# Nanobody substitutions against a bacterial AraC-like DNA-binding protein

The target, an AraC-like DNA-binding protein: MLVNLTVPSPGRRWTVQTMAEQAAMSRTTFAFRFKETVGLSPMEYLTRWRMMLAADRLTHSRDSVSEVSLALGYESEKSFSTAFKRVMNCSPRQYSRQRKAGTNNVDVGV

The starting nanobody, numbered sequentially along its chain: QVQLVESGGGLVQAGGSLRLSCAASGRDFSDYIMGWYRQAPGKQRELVAAISSSGRTKYGDFVKGRFTISRGNAKNTVYLQMNSLSVEDTAVYYCAAHPPGGFLFEEYGEEDIEYWGQGTQVTVSS

Here is the predicted structure of the unmutated complex.
Amino acid sequence: MLVNLTVPSPGRRWTVQTMAEQAAMSRTTFAFRFKETVGLSPMEYLTRWRMMLAADRLTHSRDSVSEVSLALGYESEKSFSTAFKRVMNCSPRQYSRQRKAGTNNVDVGV
Amino acid sequence: QVQLVESGGGLVQAGGSLRLSCAASGRDFSDYIMGWYRQAPGKQRELVAAISSSGRTKYGDFVKGRFTISRGNAKNTVYLQMNSLSVEDTAVYYCAAHPPGGFLFEEYGEEDIEYWGQGTQVTVSS
Repeated sequence: MLVNLTVPSPGRRWTVQTMAEQAAMSRTTFAFRFKETVGLSPMEYLTRWRMMLAADRLTHSRDSVSEVSLALGYESEKSFSTAFKRVMNCSPRQYSRQRKAGTNNVDVGV
Repeated sequence: QVQLVESGGGLVQAGGSLRLSCAASGRDFSDYIMGWYRQAPGKQRELVAAISSSGRTKYGDFVKGRFTISRGNAKNTVYLQMNSLSVEDTAVYYCAAHPPGGFLFEEYGEEDIEYWGQGTQVTVSS
């Protein structure tokens, strides 16, 4: 049971509830079946997926960590950073500095 | 020792009001999402209300504006004001604590609750 997490309908975000609705299951049944199949809870899976989207924006745009955090619906940069560190094993600010340096942005000493 | 202790339950006439309290102790709950669930005999446990560390709230569809969740200034106490009660609100009400974990508040769910209270009985008579 796989749910396509690419772009949802306009004005909609993926949630555990909308994933369960797509699968025509109650939230509880869906969460059990999803964890059994995927090895992660749906909530943990969505968190990981969001952090990949965040990482992409931090690498390929001029958005600040605060702007990315807000765009993903986090209540604070602290809450976002907690999730990002758990998934990516570094802070969002550290990730952004490392990736921008690694994408060959113009830098003194080149 | 973590404890969630509910109080304020009891017997009330239909149309009446009750205020439930939950005292959380044994660790710092300031970053936790706190909530109330209920279970009537023969039914599945269901979300009544949840409140985030920043004060955002959500409610089960059956609440329809009758209940209000709130949180004390120290964030270790959570309240549920229940108004316009009907016999369908008769249930055991449980306080619940969900770890902060960096999850979105919209995704809060029963399967991720870390601590449960013992429950308090609310009985609404006609």

All structures described here, and every gain, loss or neutral result, were computed rather than measured.

## Trial 1: Asp112 to Val

Changing Asp112 to Val in the binder's CDR3 was predicted to be damaging, so the starting design remained the incumbent. The aspartate had rested against target Met43. Valine might seem a natural partner for methionine, but the variant could not be placed reliably, leaving its contacts unknown.

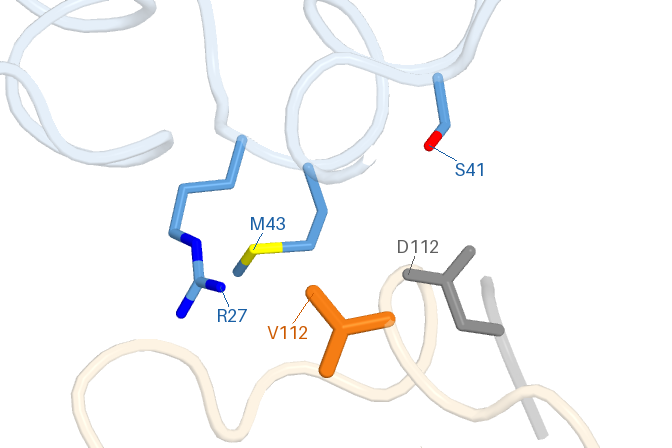
Asp112 to Val near target Arg27, Ser41 and Met43, with the old side chain gray, the new one orange and target residues blue. Throughout, dashed lines are the polar contacts of just the one model drawn; only those that persist from model to model count as bonds in the text.

## Trial 2: Phe103 to Gly

Phe103 to Gly in CDR3 was predicted to be advantageous and was carried forward. The ring had lain against target Met43, whereas glycine made a backbone hydrogen bond to target Thr47. Removing the bulk probably let the main chain approach this helix.

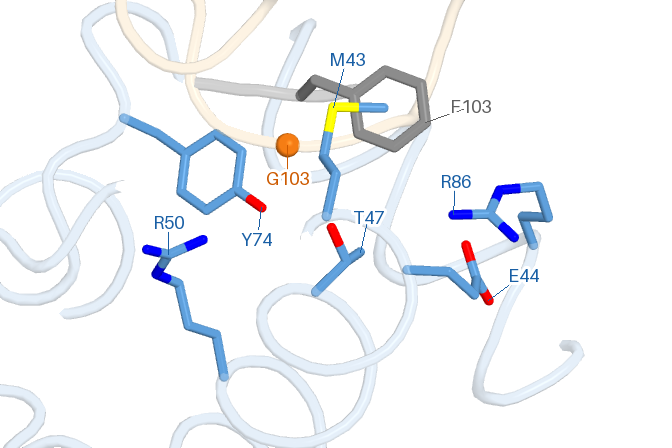
Phe103 to Gly, with target residues including Met43, Thr47 and Tyr74.

## Trial 3: Tyr108 to Leu

The prediction for Tyr108 to Leu in CDR3 was advantageous, and this variant became the incumbent. Tyrosine had leaned on target Met43, while leucine only grazed it and target Arg27. Elsewhere, binder Gly101 gained a backbone hydrogen bond to target Ser79, suggesting that the benefit lay in how the loop settled.

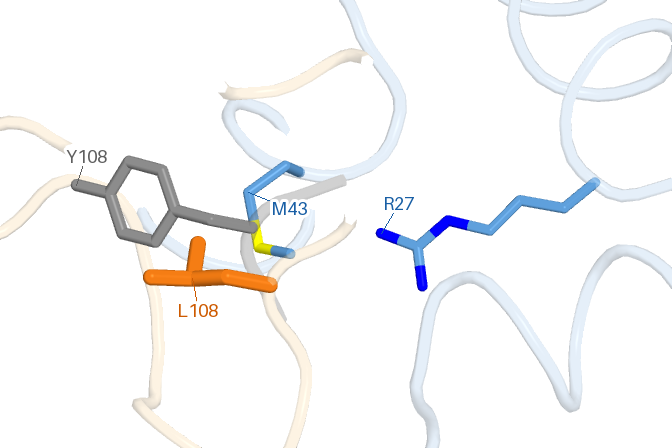
Tyr108 to Leu beside target Arg27 and Met43.

## Trial 4: Glu107 to Asp

Shortening Glu107 to Asp in CDR3 was predicted to be tolerated, without displacing the incumbent. The salt bridge moved from target Arg50 to Arg27, and aspartate added a hydrogen bond to the backbone of target Val16. However, binder Asp112 lost its salt bridge to target Arg27, and binder Gly101 its bond to target Ser79. The gains and losses apparently cancelled.

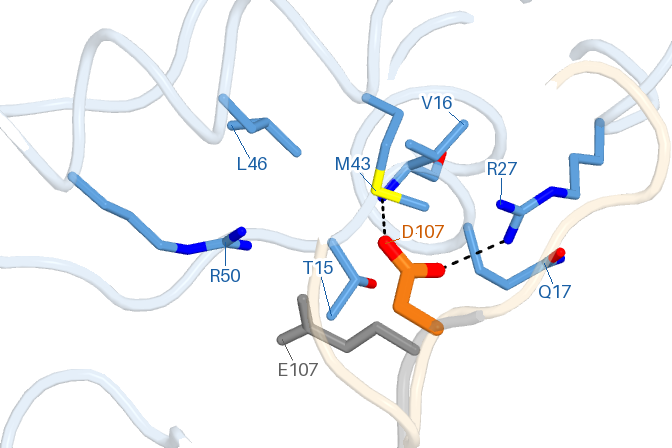
Glu107 to Asp, with target residues including Thr15, Val16, Arg27 and Arg50.

## Trial 5: Gly102 to Ala and Leu104 to Pro

Together, Gly102 to Ala and Leu104 to Pro in CDR3 were predicted to be strongly advantageous, and both were kept. Alanine, like glycine, only brushed target Met43 and Thr47. Proline retained leucine's contacts with target Gly73 and Tyr74 but exchanged Arg50 for Leu72.

Binder Ile33 and Ser52 now nestled against target Glu75. The earlier hydrogen bonds from binder Ser52 and Ser54 to that glutamate disappeared, and Ser54 bonded to its backbone instead. Both substitutions restrict backbone freedom and may have steadied the loop, but neither can be credited alone.

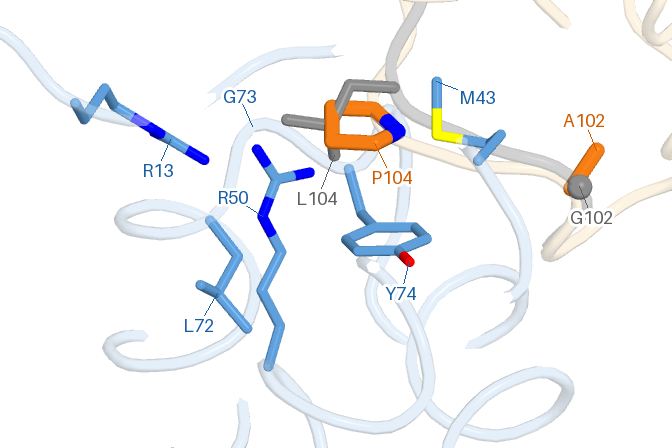
Gly102 to Ala and Leu104 to Pro, with target residues including Met43, Arg50, Leu72, Gly73 and Tyr74.

## Trial 6: Ser54 to Gly

In CDR2, Ser54 to Gly was predicted to be tolerated, and the incumbent stayed. Serine's hydrogen bond to the backbone of target Glu75 vanished, and glycine found no lasting contact. That bond therefore seemed dispensable.

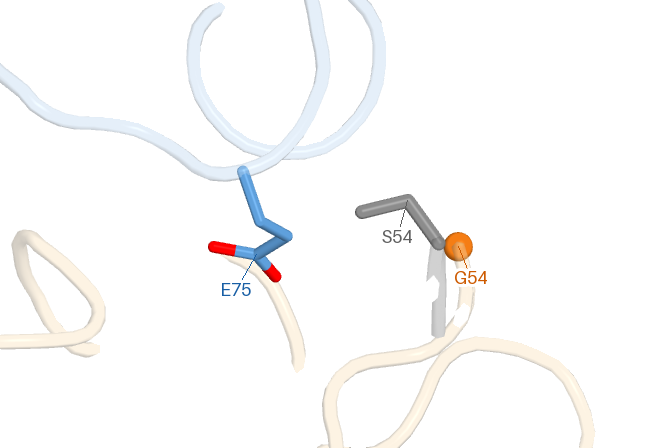
Ser54 to Gly beside target Glu75.

## Trial 7: Asp112 to Ile

A damaging effect was predicted for Asp112 to Ile in CDR3, and it was dropped. Isoleucine preserved the contact with target Met43 but could not replace the salt bridge to target Arg27. Binder Ser54 also lost its bond to target Glu75. Taken with the valine result, this suggested that a branched hydrophobe was a poor exchange for the carboxylate.

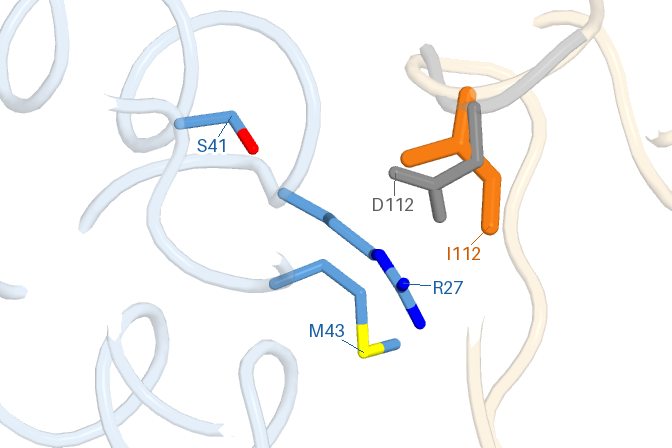
Asp112 to Ile near target Arg27, Ser41 and Met43.

## Trial 8: Phe105 to Val

Phe105 to Val in CDR3 was predicted to be severely damaging and was not kept. Phenylalanine had shared a main-chain hydrogen bond with target Gly73; valine merely skimmed target Glu75. Binder Pro104 lost its packing against target Leu72 and Tyr74, as did binder Ile33 against Glu75. Losing the ring or introducing a beta-branch may have distorted this stretch of loop.

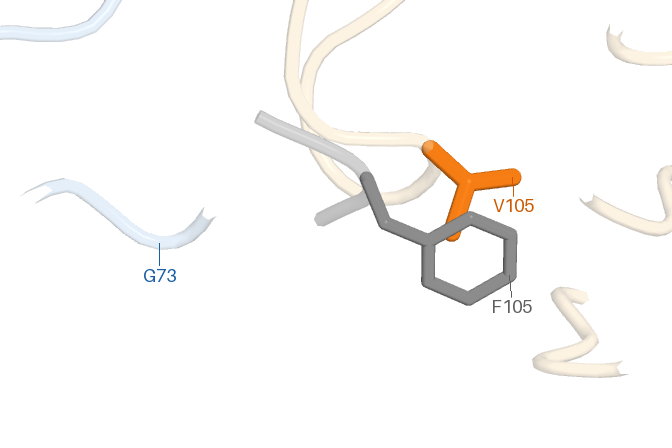
Phe105 to Val beside target Gly73.

## Trial 9: Leu108 to Asp

With Leu108 to Asp in CDR3, the predicted effect was strongly damaging, and leucine stayed. It had made only glancing contact with target Arg27 and Met43, yet the aspartate variant had no dependable placement. A nearby arginine was evidently not enough to make an acid welcome.

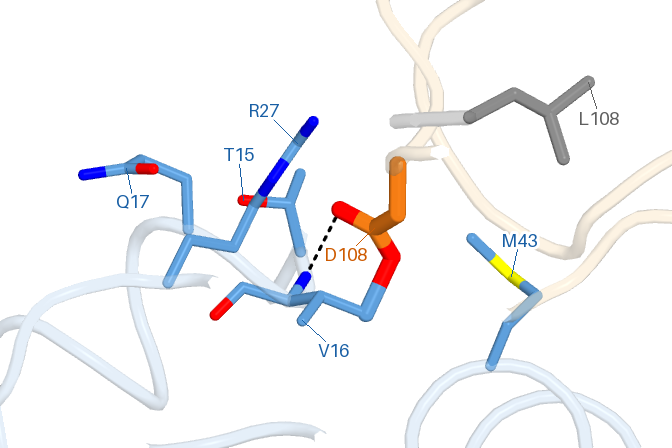
Leu108 to Asp, with target residues including Val16, Arg27 and Met43.

## Trial 10: Glu107 to Arg

The CDR3 charge reversal Glu107 to Arg was predicted to be highly damaging and was discarded. In the incumbent, glutamate formed salt bridges with target Arg13 and Arg50, lay against Thr15 and bonded through its backbone to Arg27. No trustworthy arrangement emerged with arginine, plausibly because this basic patch repelled it.

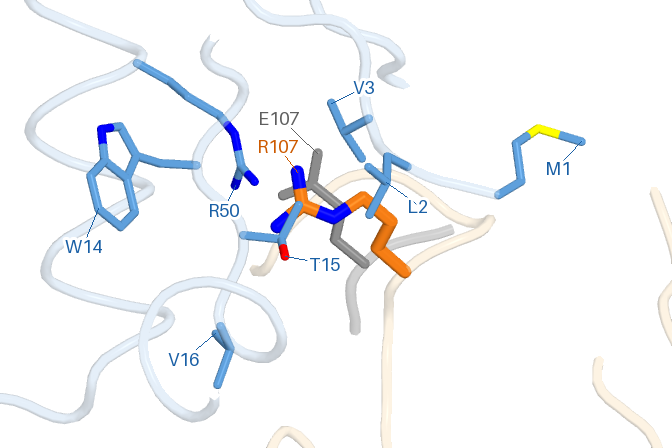
Glu107 to Arg, with target residues including Trp14, Thr15 and Arg50.

## Trial 11: Ser52 to Tyr

Ser52 to Tyr in CDR2 was predicted to be very damaging, leaving the incumbent in place. Serine had fitted against target Glu75, whereas the tyrosine variant's position on the target was uncertain. There may have been too little room for an aromatic ring.

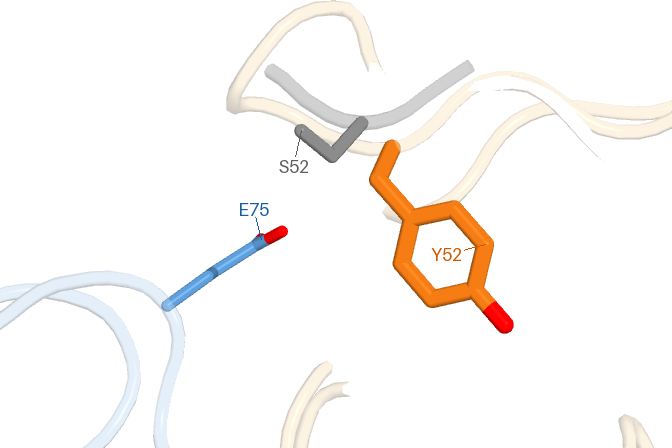
Ser52 to Tyr beside target Glu75.

## Trial 12: Ile33 to Thr

In CDR1, Ile33 to Thr was predicted to be tolerated, though it was not adopted. Isoleucine's packing against target Glu75 dwindled to a light touch with the smaller, more polar threonine. Close hydrophobic contact here appeared to contribute little.

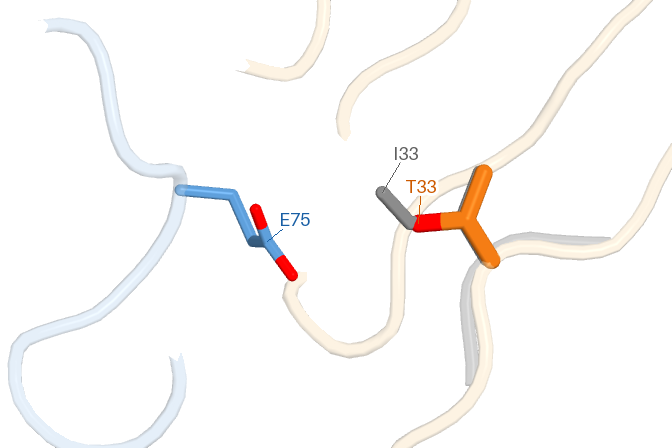
Ile33 to Thr beside target Glu75.

## Trial 13: Ala102 to Met

Enlarging Ala102 to Met in CDR3 was predicted to be damaging, so alanine remained. Where alanine had scarcely reached target Met43 and Thr47, methionine pressed against the former and made a backbone hydrogen bond to the latter. These added contacts did not explain the decline.

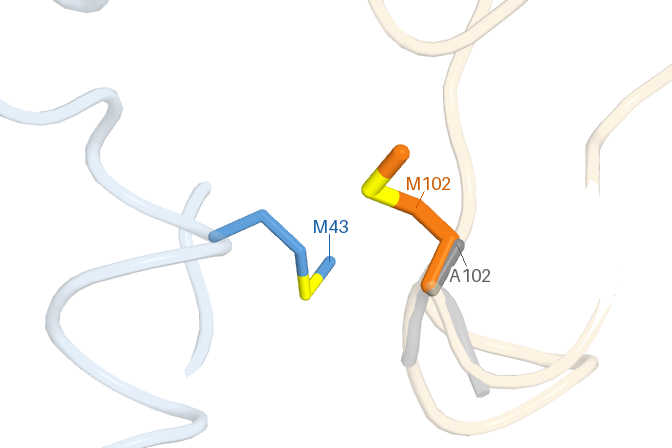
Ala102 to Met beside target Met43.

## Trial 14: Gly101 to Pro

Gly101 to Pro in CDR3 was predicted to be strongly damaging and was set aside. Glycine's backbone hydrogen bonds to target Ser79 and Arg86 gave way to proline contact with target Met43, and the binder shifted. Binder Ser30, Asp31 and Ser52 gained hydrogen bonds to target Lys78, Thr82 and Glu75, respectively, while the incumbent's packing around Glu75 and the bond to its backbone were lost. Proline, with its constrained ring and no amide hydrogen, probably could not reproduce glycine's geometry.

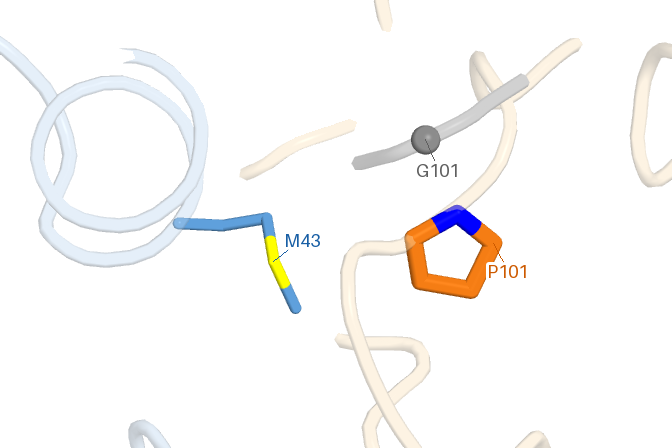
Gly101 to Pro beside target Met43, with the old binder laid onto the new pose.

## Trial 15: Gly103 to Gln

A severely damaging result was predicted for Gly103 to Gln in CDR3, and glycine was retained. It had sat in faint contact with target Met43, Tyr74 and Glu75, while glutamine yielded no reliable complex. As with the original phenylalanine, a sizeable side chain may have crowded the loop's approach.

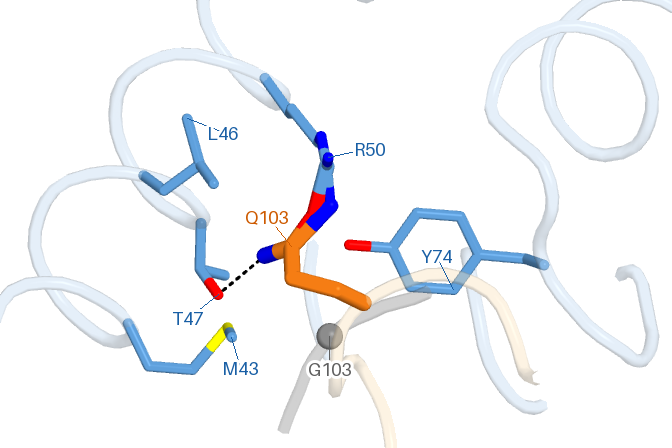
Gly103 to Gln, with target residues including Met43, Thr47 and Tyr74.

## Trial 16: Leu108 to Tyr

Reverting Leu108 to Tyr in CDR3 was predicted to be highly damaging, and the incumbent stood. Both residues only grazed target Arg27 and Met43, and binder Ala102 even gained a backbone hydrogen bond to target Thr47. The contacts left the loss unexplained, although it agreed with the earlier preference for leucine.

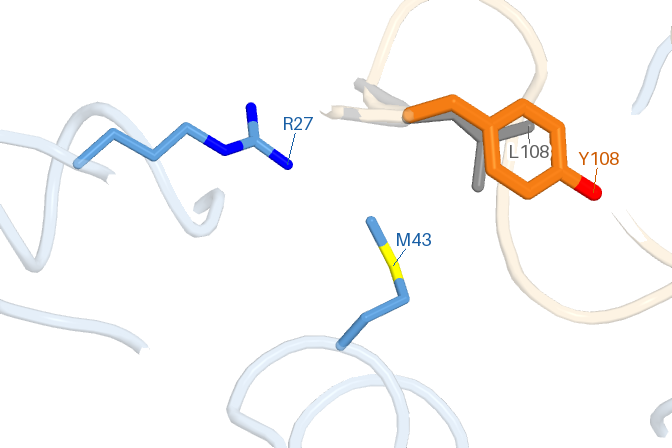
Leu108 to Tyr beside target Arg27 and Met43.

## The final design: Gly102 to Ala, Phe103 to Gly, Leu104 to Pro and Tyr108 to Leu

The best design overall came from trial 5. It was predicted to be far better than the start, and its interface was modelled with confidence.

Its sequence: QVQLVESGGGLVQAGGSLRLSCAASGRDFSDYIMGWYRQAPGKQRELVAAISSSGRTKYGDFVKGRFTISRGNAKNTVYLQMNSLSVEDTAVYYCAAHPPGAGPFEELGEEDIEYWGQGTQVTVSS

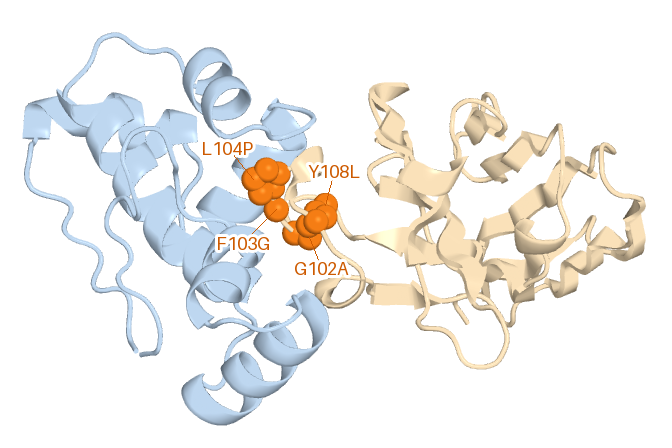
The final complex, with the target pale blue, the binder pale orange and side chains that differ from the start as orange spheres.

## What the predictions favored

The predictions favored acidic CDR3 residues facing the target's arginines: Glu107 against Arg13 and Arg50, and Asp112 against Arg27. Aspartate was acceptable at binder position 107, but arginine there and branched hydrophobes at 112 were disfavored. Binder Glu111 and Asp31 also formed salt bridges, with target Arg27 and Lys78 respectively, though neither was varied.

They also favored a compact run of Gly101, Ala102, Gly103 and Pro104 in the binder, with Gly101 bonding to target Ser79 and Arg86 and Pro104 lying along target Leu72 to Tyr74. Proline at 101 and bulky residues at 102 or 103 were the choices to avoid. Binder Phe105 was preferred to valine, and Leu108 to tyrosine or aspartate, perhaps because they supported the loop's shape.

Around target Glu75, the predictions allowed smaller residues at binder positions 33 and 54, and favored keeping the small serine at 52 over a bulky aromatic ring.